User: The target is a low-complexity protein from Desulfobulbaceae bacterium A2.

Target sequence: MSGGELKNTVRWLARDCPGCNMELADLRGADLVAADLKGANLRGANLREANLRRAKLQGTNLESAVLEHANLPGADLKGANLRGANLRGANLIRADLTGADLHGADLSGALLEGATGIK

Starting nanobody, numbered sequentially along the chain: EVQLVESGGGLVRAGGSLRLSCAASLRSSDLTIIAMGWFRQDPGKEREFVAAITLRRGSTSYPDSVKGRFTISKDNARNAVYLQMNNLKPEDTAVYYCAVATDYDFNLNPFRYWGQGTQVTVSS

Backbone model:
């Protein structure tokens, strides 16, 4: 299978994969707008520059995930585990982080206008 | 872990139709099938994606080479999928493989379980 077709198939599946185990997955630049990833395991996944606008990420494990420059406006991150996550430069405008665990997360340069659940 | 039974291949003239079937059975209750699909391979070439369908929402995906000619459908009660192949061309000749993606381990190829393949031959 060609690399382009495999990459498209993996990204297509990730748009509707609640509870799926995607630990360490390479999702750099993926189009995940409005993706359903509730309760998924994305521990250590590489989501650098991924588009997660309005993604459903409630209860998702994003511990140590790379979200640098990821696009997350309006994303639902209620109860997500973001411990140690790299959110440098991420767009979190109007994201809902209520109950999310941000211990050790790096929010340097993140856009946080209208975000909830951040203190 | 997953057994796949494929059927429906054969010889057909160009312009004809075939319908492929694939049924999956799980030996373990710890896995959930999330999608099923079809791939094809000519000798000496890499496997080519043909069609896939998610079992939860029925979303489909096709490459341009088959879009409009091939239709994938599902029967969730049987963990089965079907590939209707219309207006077949000689370049569609290949071994066709059914494949299953489960909710486990996306960090490589999510389609980890494969059938033995069924030959489709399209004569001019």
């Amino acid at each position: 299978m060609s690399g382009g077709e495999l990459k498209n198939t993996v990204r297509w599946l990730a748009r509707d994969c609640p509870g799926c185990n995607m630990e360490l997955a390479d999702l750099r630049g993926a189009d995940l707008v409005a993706a359903d990833l509730k309760g998924a395991n994305l521990r250590g996944a590489n989501l650098r520059e991924a588009n997660l606008r309005r993604a459903k990420l409630q209860g998702t494990n994003l511990e140590s995930a790379v979200l640098e420059h990821a696009n997350l406006p309006g994303a639902d991150l209620k109860g997500a585990n973001l411990r140690g996550a790299n959110l440098r430069g991420a767009n979190l405008i109007r994201a809902d982080l209520t109950g999310a665990d941000l211990h050790g997360a790096d929010l340097s340069g993140a856009l946080l206008e209208g975000a909830t659940g951040i203190k | 872990e997953v057994q796949l039974v494929e059927s429906g291949g054969g010889l057909v003239r160009a312009g004809g139709s075939l319908r492929l079937s694939c049924a999956a059975s799980l030996r373990s209750s710890d896995l959930t099938i999330i999608a099923m699909g079809w791939f094809r391979q000519d000798p000496g070439k890499e496997r080519e994606f043909v069609a896939a369908i998610t079992l939860r929402r029925g979303s489909t995906s096709y490459p341009d080479s088959v879009k409009g000619r091939f239709t994938i459908s599902k029967d969730n009660a049987r963990n089965a999928v079907y590939l209707q192949m219309n207006n077949l061309k000689p370049e569609d000749t290949a071994v066709y493989y059914c494949a299953v993606a489960t909710d486990y381990d996306f960090n490589l190829n999510p389609f980890r379980y494969w059938g033995q393949g069924t030959q489709v031959t399209v004569s001019s």

All structures and binding outcomes here are computed predictions, with no experiment behind them.

The first step changes the binder's CDR2, with R to W at position 56 and R to Y at position 57. What happens?

Advisor: Both arginines form salt bridges with target D16 and D36, and binder R56 also rests against target P18. Predicted affinity is lower than for the starting design. No reliable pose emerges, but the aromatics probably sacrifice a useful charge match with the two aspartates.

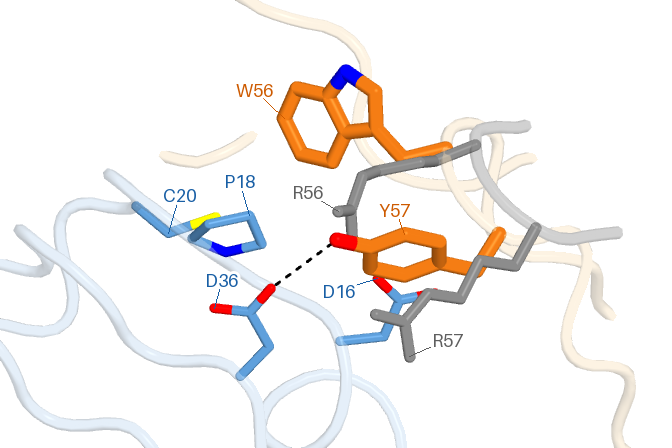
R to W at position 56 and R to Y at position 57 near target D16, P18 and D36, with old side chains gray, new ones orange and target residues blue. In every panel, a dashed line is a polar contact in that particular model; a bond that most other predictions lack is treated as absent in the text.

User: What about S to L at position 59 with N to F at position 107?

Advisor: The serine grazes target W12, and the asparagine skims target E23, L24 and A25. Predicted affinity is about the same, so the start remains the running best. The leucine meets target R15 and D16, and the phenylalanine meets target A25. Binder R57, however, trades its salt bridges for hydrogen bonds, so gains and losses may cancel.

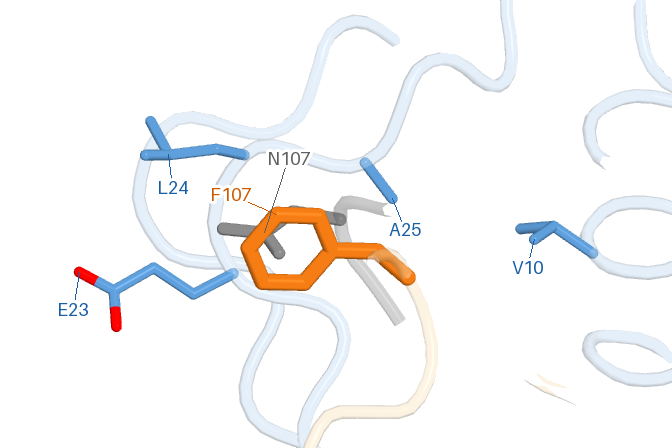
N to F at position 107, beside target E23, L24 and A25.

User: And F to D at position 106, in CDR3?

Advisor: This ring sits against target L13, C17, C20 and M22, while its backbone hydrogen-bonds to that of target N21. The replacement leaves predicted affinity far lower. The binder cannot be placed reliably, plausibly because a short, charged side chain covers little of this nonpolar patch and is costly to strip of water.

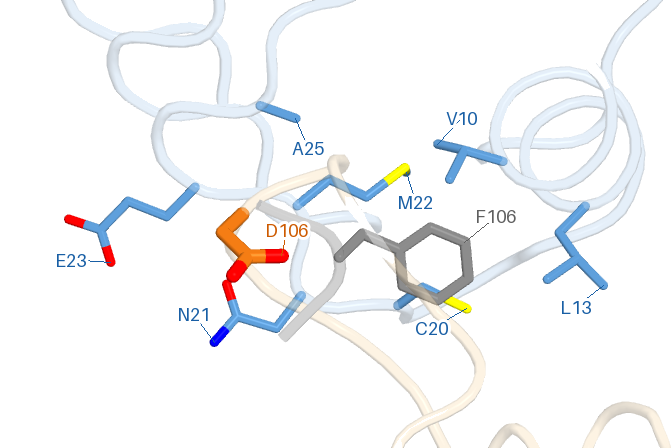
F to D at position 106, laid onto the earlier pose, with target L13, C20, N21 and M22.

User: How does Y to W at position 104 fare alongside P to Q at position 110?

Advisor: The tyrosine only brushes target N21, whereas the proline nestles against V10 and L13 on the target's helix. Predicted affinity is much lower, and the pose is uncertain. Losing proline's rigidity and nonpolar contact could be responsible, though the bulkier tryptophan cannot be excluded.

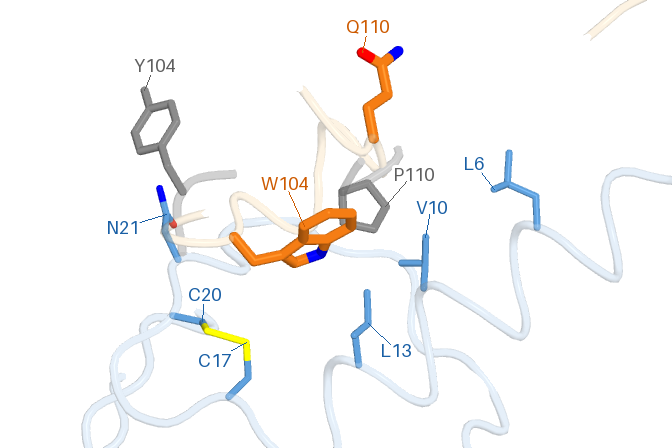
Y to W at position 104 and P to Q at position 110, with target V10, L13 and N21.

User: Next is T to R at position 60 with D to Y at position 103. What follows?

Advisor: The threonine lies at the edge of target W12, and the aspartate pairs backbone to backbone with target N21. This pair gives lower predicted affinity, with no trustworthy pose. The old contacts do not explain why, since a backbone bond need not depend on the side chain.

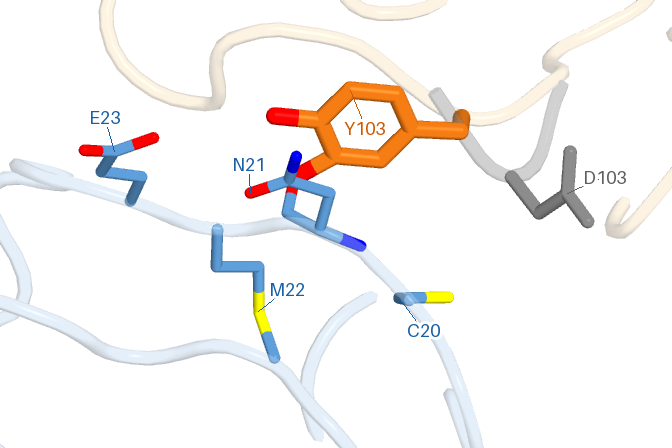
D to Y at position 103, near target C20, N21 and M22.

User: What comes of D to Y at position 105 and L to G at position 108?

Advisor: This aspartate also shares a backbone hydrogen bond with target N21, and the leucine hardly reaches target V10. Predicted affinity is higher, and both replacements enter the running best. The tyrosine keeps the bond and adds contact with target V10, C17 and M22, although binder F106 lets go of target L13 and M22. An uncharged side chain may suit this nonpolar surface better, but the glycine, still peripheral, could help by freeing the loop.

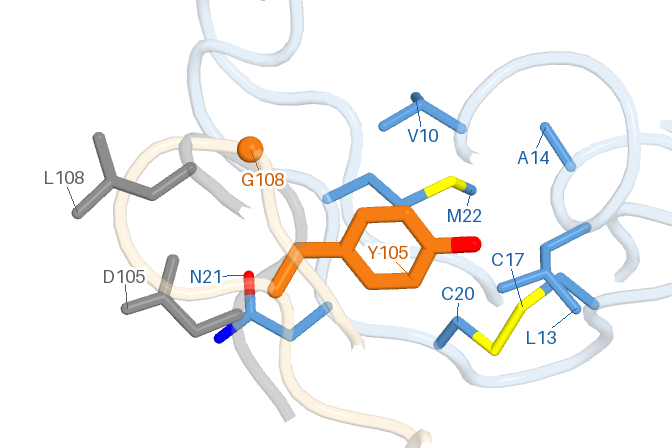
D to Y at position 105 and L to G at position 108, with target V10, C17, N21 and M22.

User: From there, what about T to R at position 32 and Y to V at position 105?

Advisor: The threonine, in CDR1, has no lasting target contact, while the tyrosine lies against target V10, C17 and M22. The step brings higher predicted affinity and becomes the running best. The arginine hydrogen-bonds to the backbone of target P18, the valine retains target N21 and M22, and binder I34 gains contact with target L13 and C20. Either the new bond or the repacking could account for the gain.

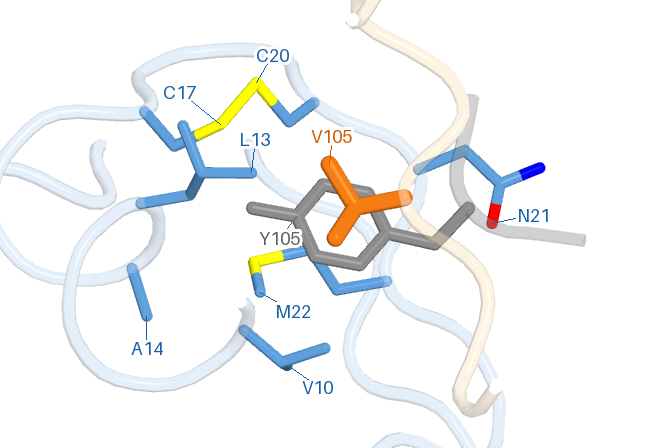
Y to V at position 105, among target V10, C17, N21 and M22.

User: Suppose the step is R to K at position 32 plus V to L at position 105?

Advisor: The arginine bonds to target P18, and the valine touches target M22 while pairing with target N21. Predicted affinity hardly moves, so neither is kept. The lysine loses the bond and the leucine additionally reaches target L13, perhaps an even trade.

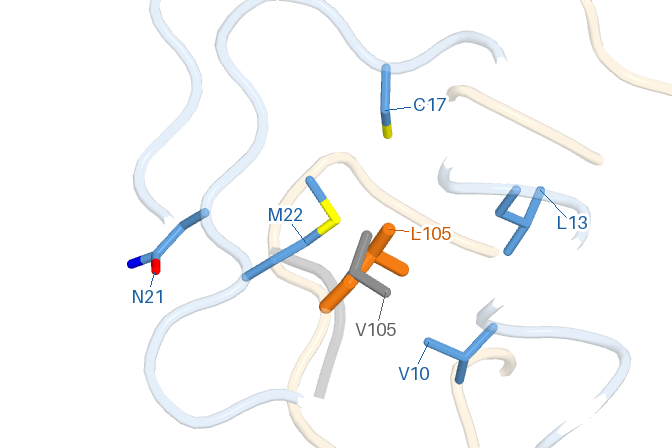
V to L at position 105, with target L13, N21 and M22.

User: What does R to Y at position 57 do alone?

Advisor: In the running best, this arginine leans on target D16 and forms a salt bridge with it. Predicted affinity comes out lower. The tyrosine still touches that aspartate but cannot pair with its charge, and binder R56 loses its own bridge to it. Weaker attraction to the acidic patch is the likely cause.

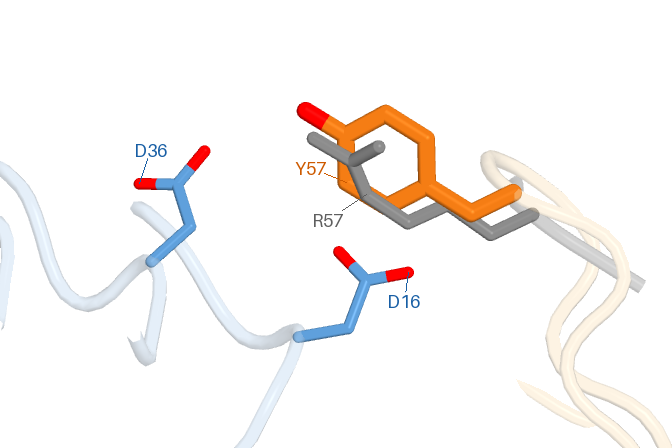
R to Y at position 57, facing target D16 and D36.

User: And R to L at position 57 with G to S at position 108?

Advisor: The arginine bridges to target D16, and the glycine just skirts target L6 and V10. With predicted affinity essentially unchanged, the running best stands. The leucine stays against target D16, while the serine hydrogen-bonds to the backbone of target D26. That bond may offset the lost charge, or leucine may simply fit better than tyrosine.

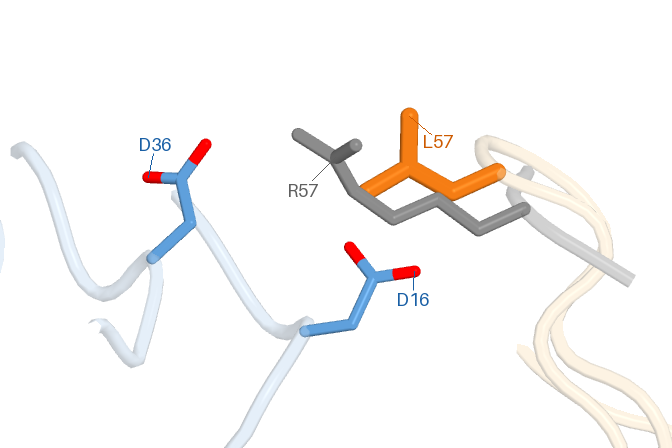
R to L at position 57, beside target D16 and D36.

User: How about R to Y at position 32 and F to Y at position 111?

Advisor: The arginine bonds to the backbone of target P18, and the phenylalanine rests on target T9. Here predicted affinity is lower. Binder Y32 finds no steady partner, while binder Y111 still meets target T9. The lost bond may matter, but the step with lysine tolerates that loss, so the added hydroxyl at position 111 is also a suspect.

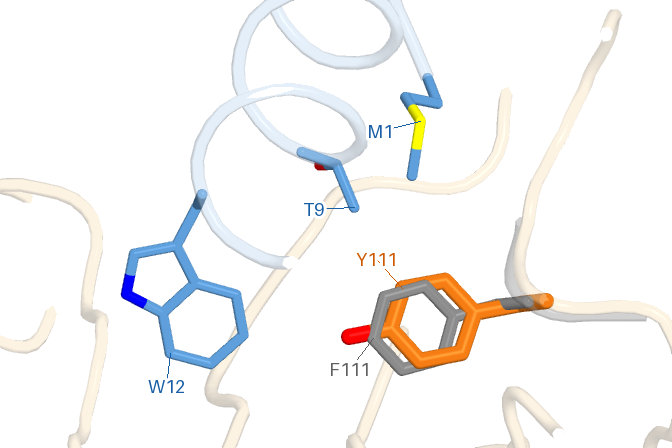
F to Y at position 111, near target M1, T9 and W12.

User: What happens with N to G at position 109 and F to L at position 111?

Advisor: The asparagine contacts target M1 and L6, and the phenylalanine contacts target T9. Far lower predicted affinity results, without a dependable pose. The smaller residues may leave the target's helix poorly covered, though their separate effects are unknown.

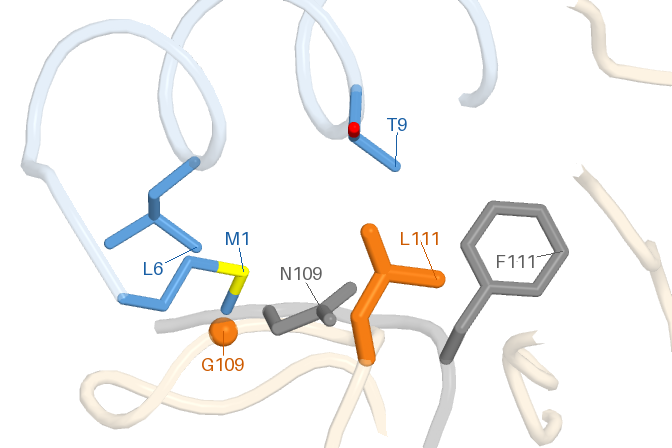
N to G at position 109 and F to L at position 111, with target M1, L6 and T9.

User: And N to G at position 107 together with G to R at position 108?

Advisor: The asparagine now hydrogen-bonds to the backbone of target L24 and D26 and touches target A25, while the old glycine grazes target L6 and V10. Predicted affinity stays roughly level, and neither replacement is carried forward. Both new residues make only glancing contact, which suggests that the asparagine's bonds contribute little.

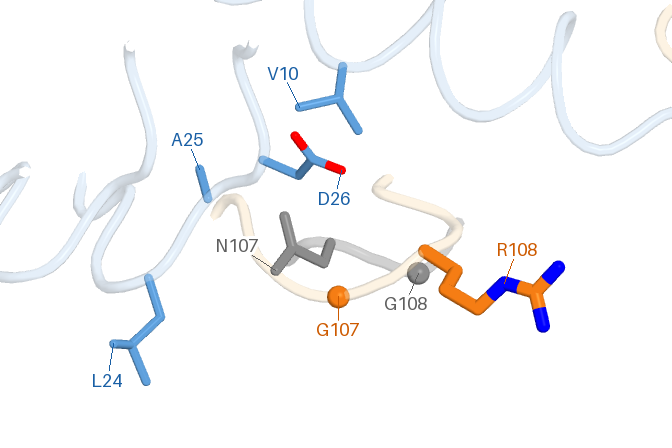
N to G at position 107 and G to R at position 108, with target V10, L24, A25 and D26.

User: What about S to L at position 61?

Advisor: This CDR2 serine sits against target W12. Predicted affinity is higher, making this the running best. The leucine contacts the same tryptophan, and binder S59 gains a hydrogen bond to it. As the only replacement, leucine earns the credit, probably because a larger nonpolar side chain complements the broad indole ring.

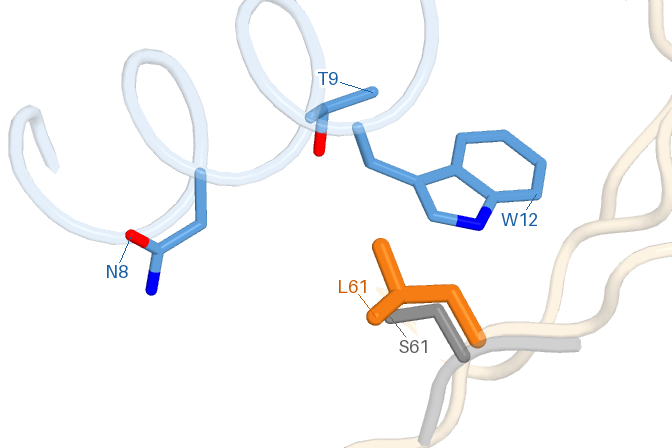
S to L at position 61, beside target N8, T9 and W12.

User: How do I to Y at position 34 and D to T at position 103 fare?

Advisor: The isoleucine touches target L13 and C20, and the aspartate touches target C20 while pairing with the backbone of target N21. Predicted affinity is far lower. The tyrosine contacts target C17, P18 and C20 and bonds to that proline's backbone, but the threonine scarcely reaches target N21. The bulky ring or the branched threonine may disrupt the backbone pairing, and the new contacts do not compensate.

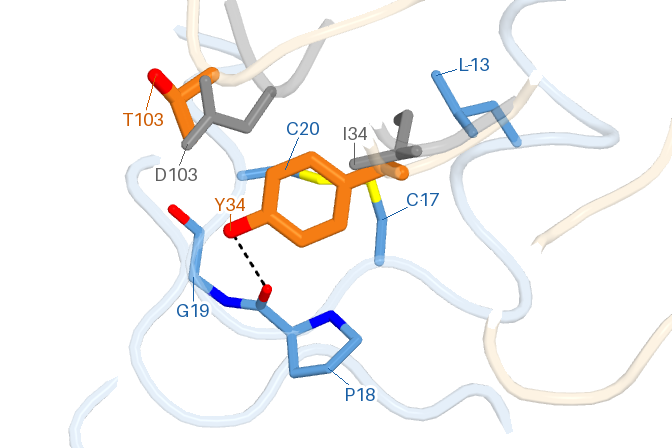
I to Y at position 34 and D to T at position 103, with target L13, C17, P18 and C20.

User: What does F to Q at position 111 do?

Advisor: The ring lies against target T9. Replacing it makes predicted affinity much lower. The glutamine holds no stable contact, binder S59 loses its bond to target W12, and binder N107 loses contacts with target L24 and A25. These scattered losses suggest that the phenylalanine helps seat the binder as a whole.

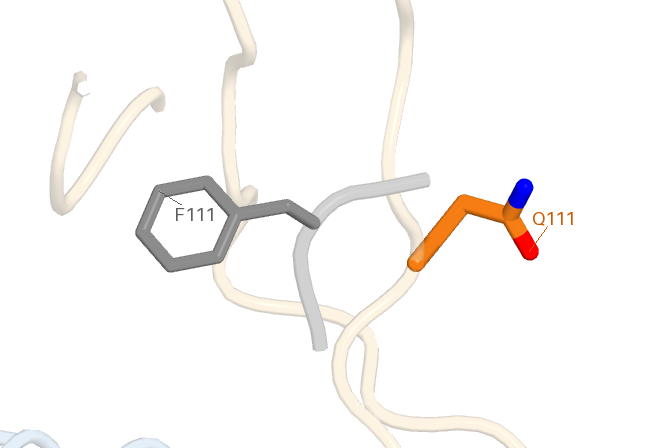
F to Q at position 111, with the old binder laid onto the new pose and no target residue close enough to draw.

User: And T to I at position 54 with R to H at position 57?

Advisor: The threonine touches target W12, and the arginine bridges to target D16 and D36, close to the like charge of target K56. Predicted affinity ends up lower. The isoleucine reaches target W12 and L13, and the histidine hydrogen-bonds to target D16 but forms no salt bridge. Its mostly neutral ring may be the cost, although binder S59 and N107 also lose hydrogen bonds.

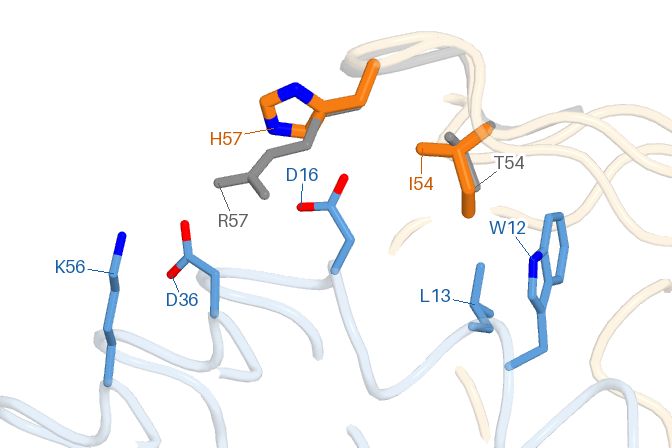
T to I at position 54 and R to H at position 57, with target W12, L13, D16, D36 and K56.

User: What comes of Y to S at position 104 and V to Y at position 105?

Advisor: The old tyrosine rests on target N21, and the valine touches target V10 and M22 while bonding to the backbone of target N21. Predicted affinity is higher, so both join the running best. The new residues merely brush target N21, but binder F106 now settles against target L13, C17 and M22. The benefit may therefore be indirect, through a loop shape that presents that ring better.

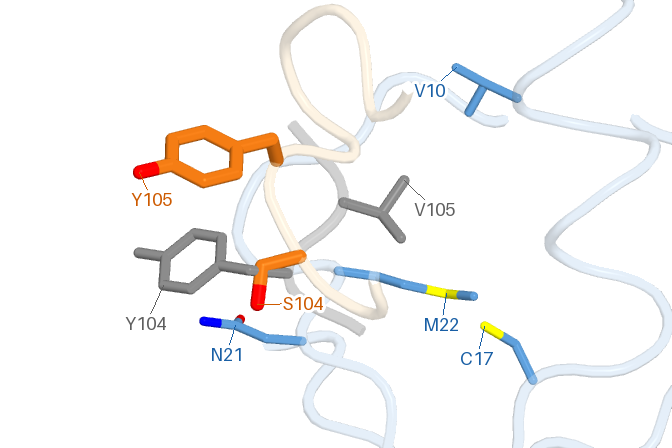
Y to S at position 104 and V to Y at position 105, with target V10, C17, N21 and M22.

User: Which design is best overall?

Advisor: It is the running best after that step: EVQLVESGGGLVRAGGSLRLSCAASLRSSDLRIIAMGWFRQDPGKEREFVAAITLRRGSTLYPDSVKGRFTISKDNARNAVYLQMNNLKPEDTAVYYCAVATDSYFNGNPFRYWGQGTQVTVSS

Relative to the start, it carries T to R at position 32, S to L at position 61, Y to S at position 104, D to Y at position 105 and L to G at position 108. Its predicted affinity is far higher, and its interface is modelled with confidence.

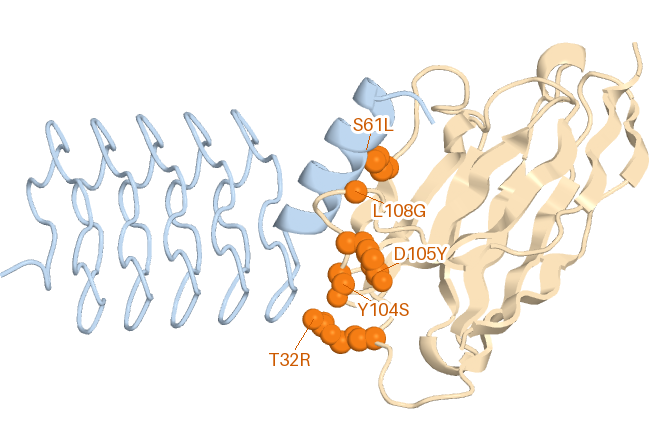
The whole final complex, with the target pale blue, the binder pale orange and side chains that differ from the start as orange spheres.

User: So what does this target want from a binder?

Advisor: The predictions favor nonpolar coverage of its helix and the adjoining loop. That means a ring at binder position 106 for target L13, C17 and M22, phenylalanine at 111 for target T9, and leucine at 61 for target W12. Binder P110 and I34 also look worth keeping against target L13.

Around that core, they favor arginines at binder positions 56 and 57 facing target D16 and D36, backbone pairing between binder D103 and target N21, and possibly binder R32 reaching target P18. Binder positions 105, 107 and 108 accept varied side chains.

They argue against aspartate at binder position 106, glutamine at 111 and tyrosine at 57, and, less certainly, against extra bulk at 34 or replacing the aspartate at 103.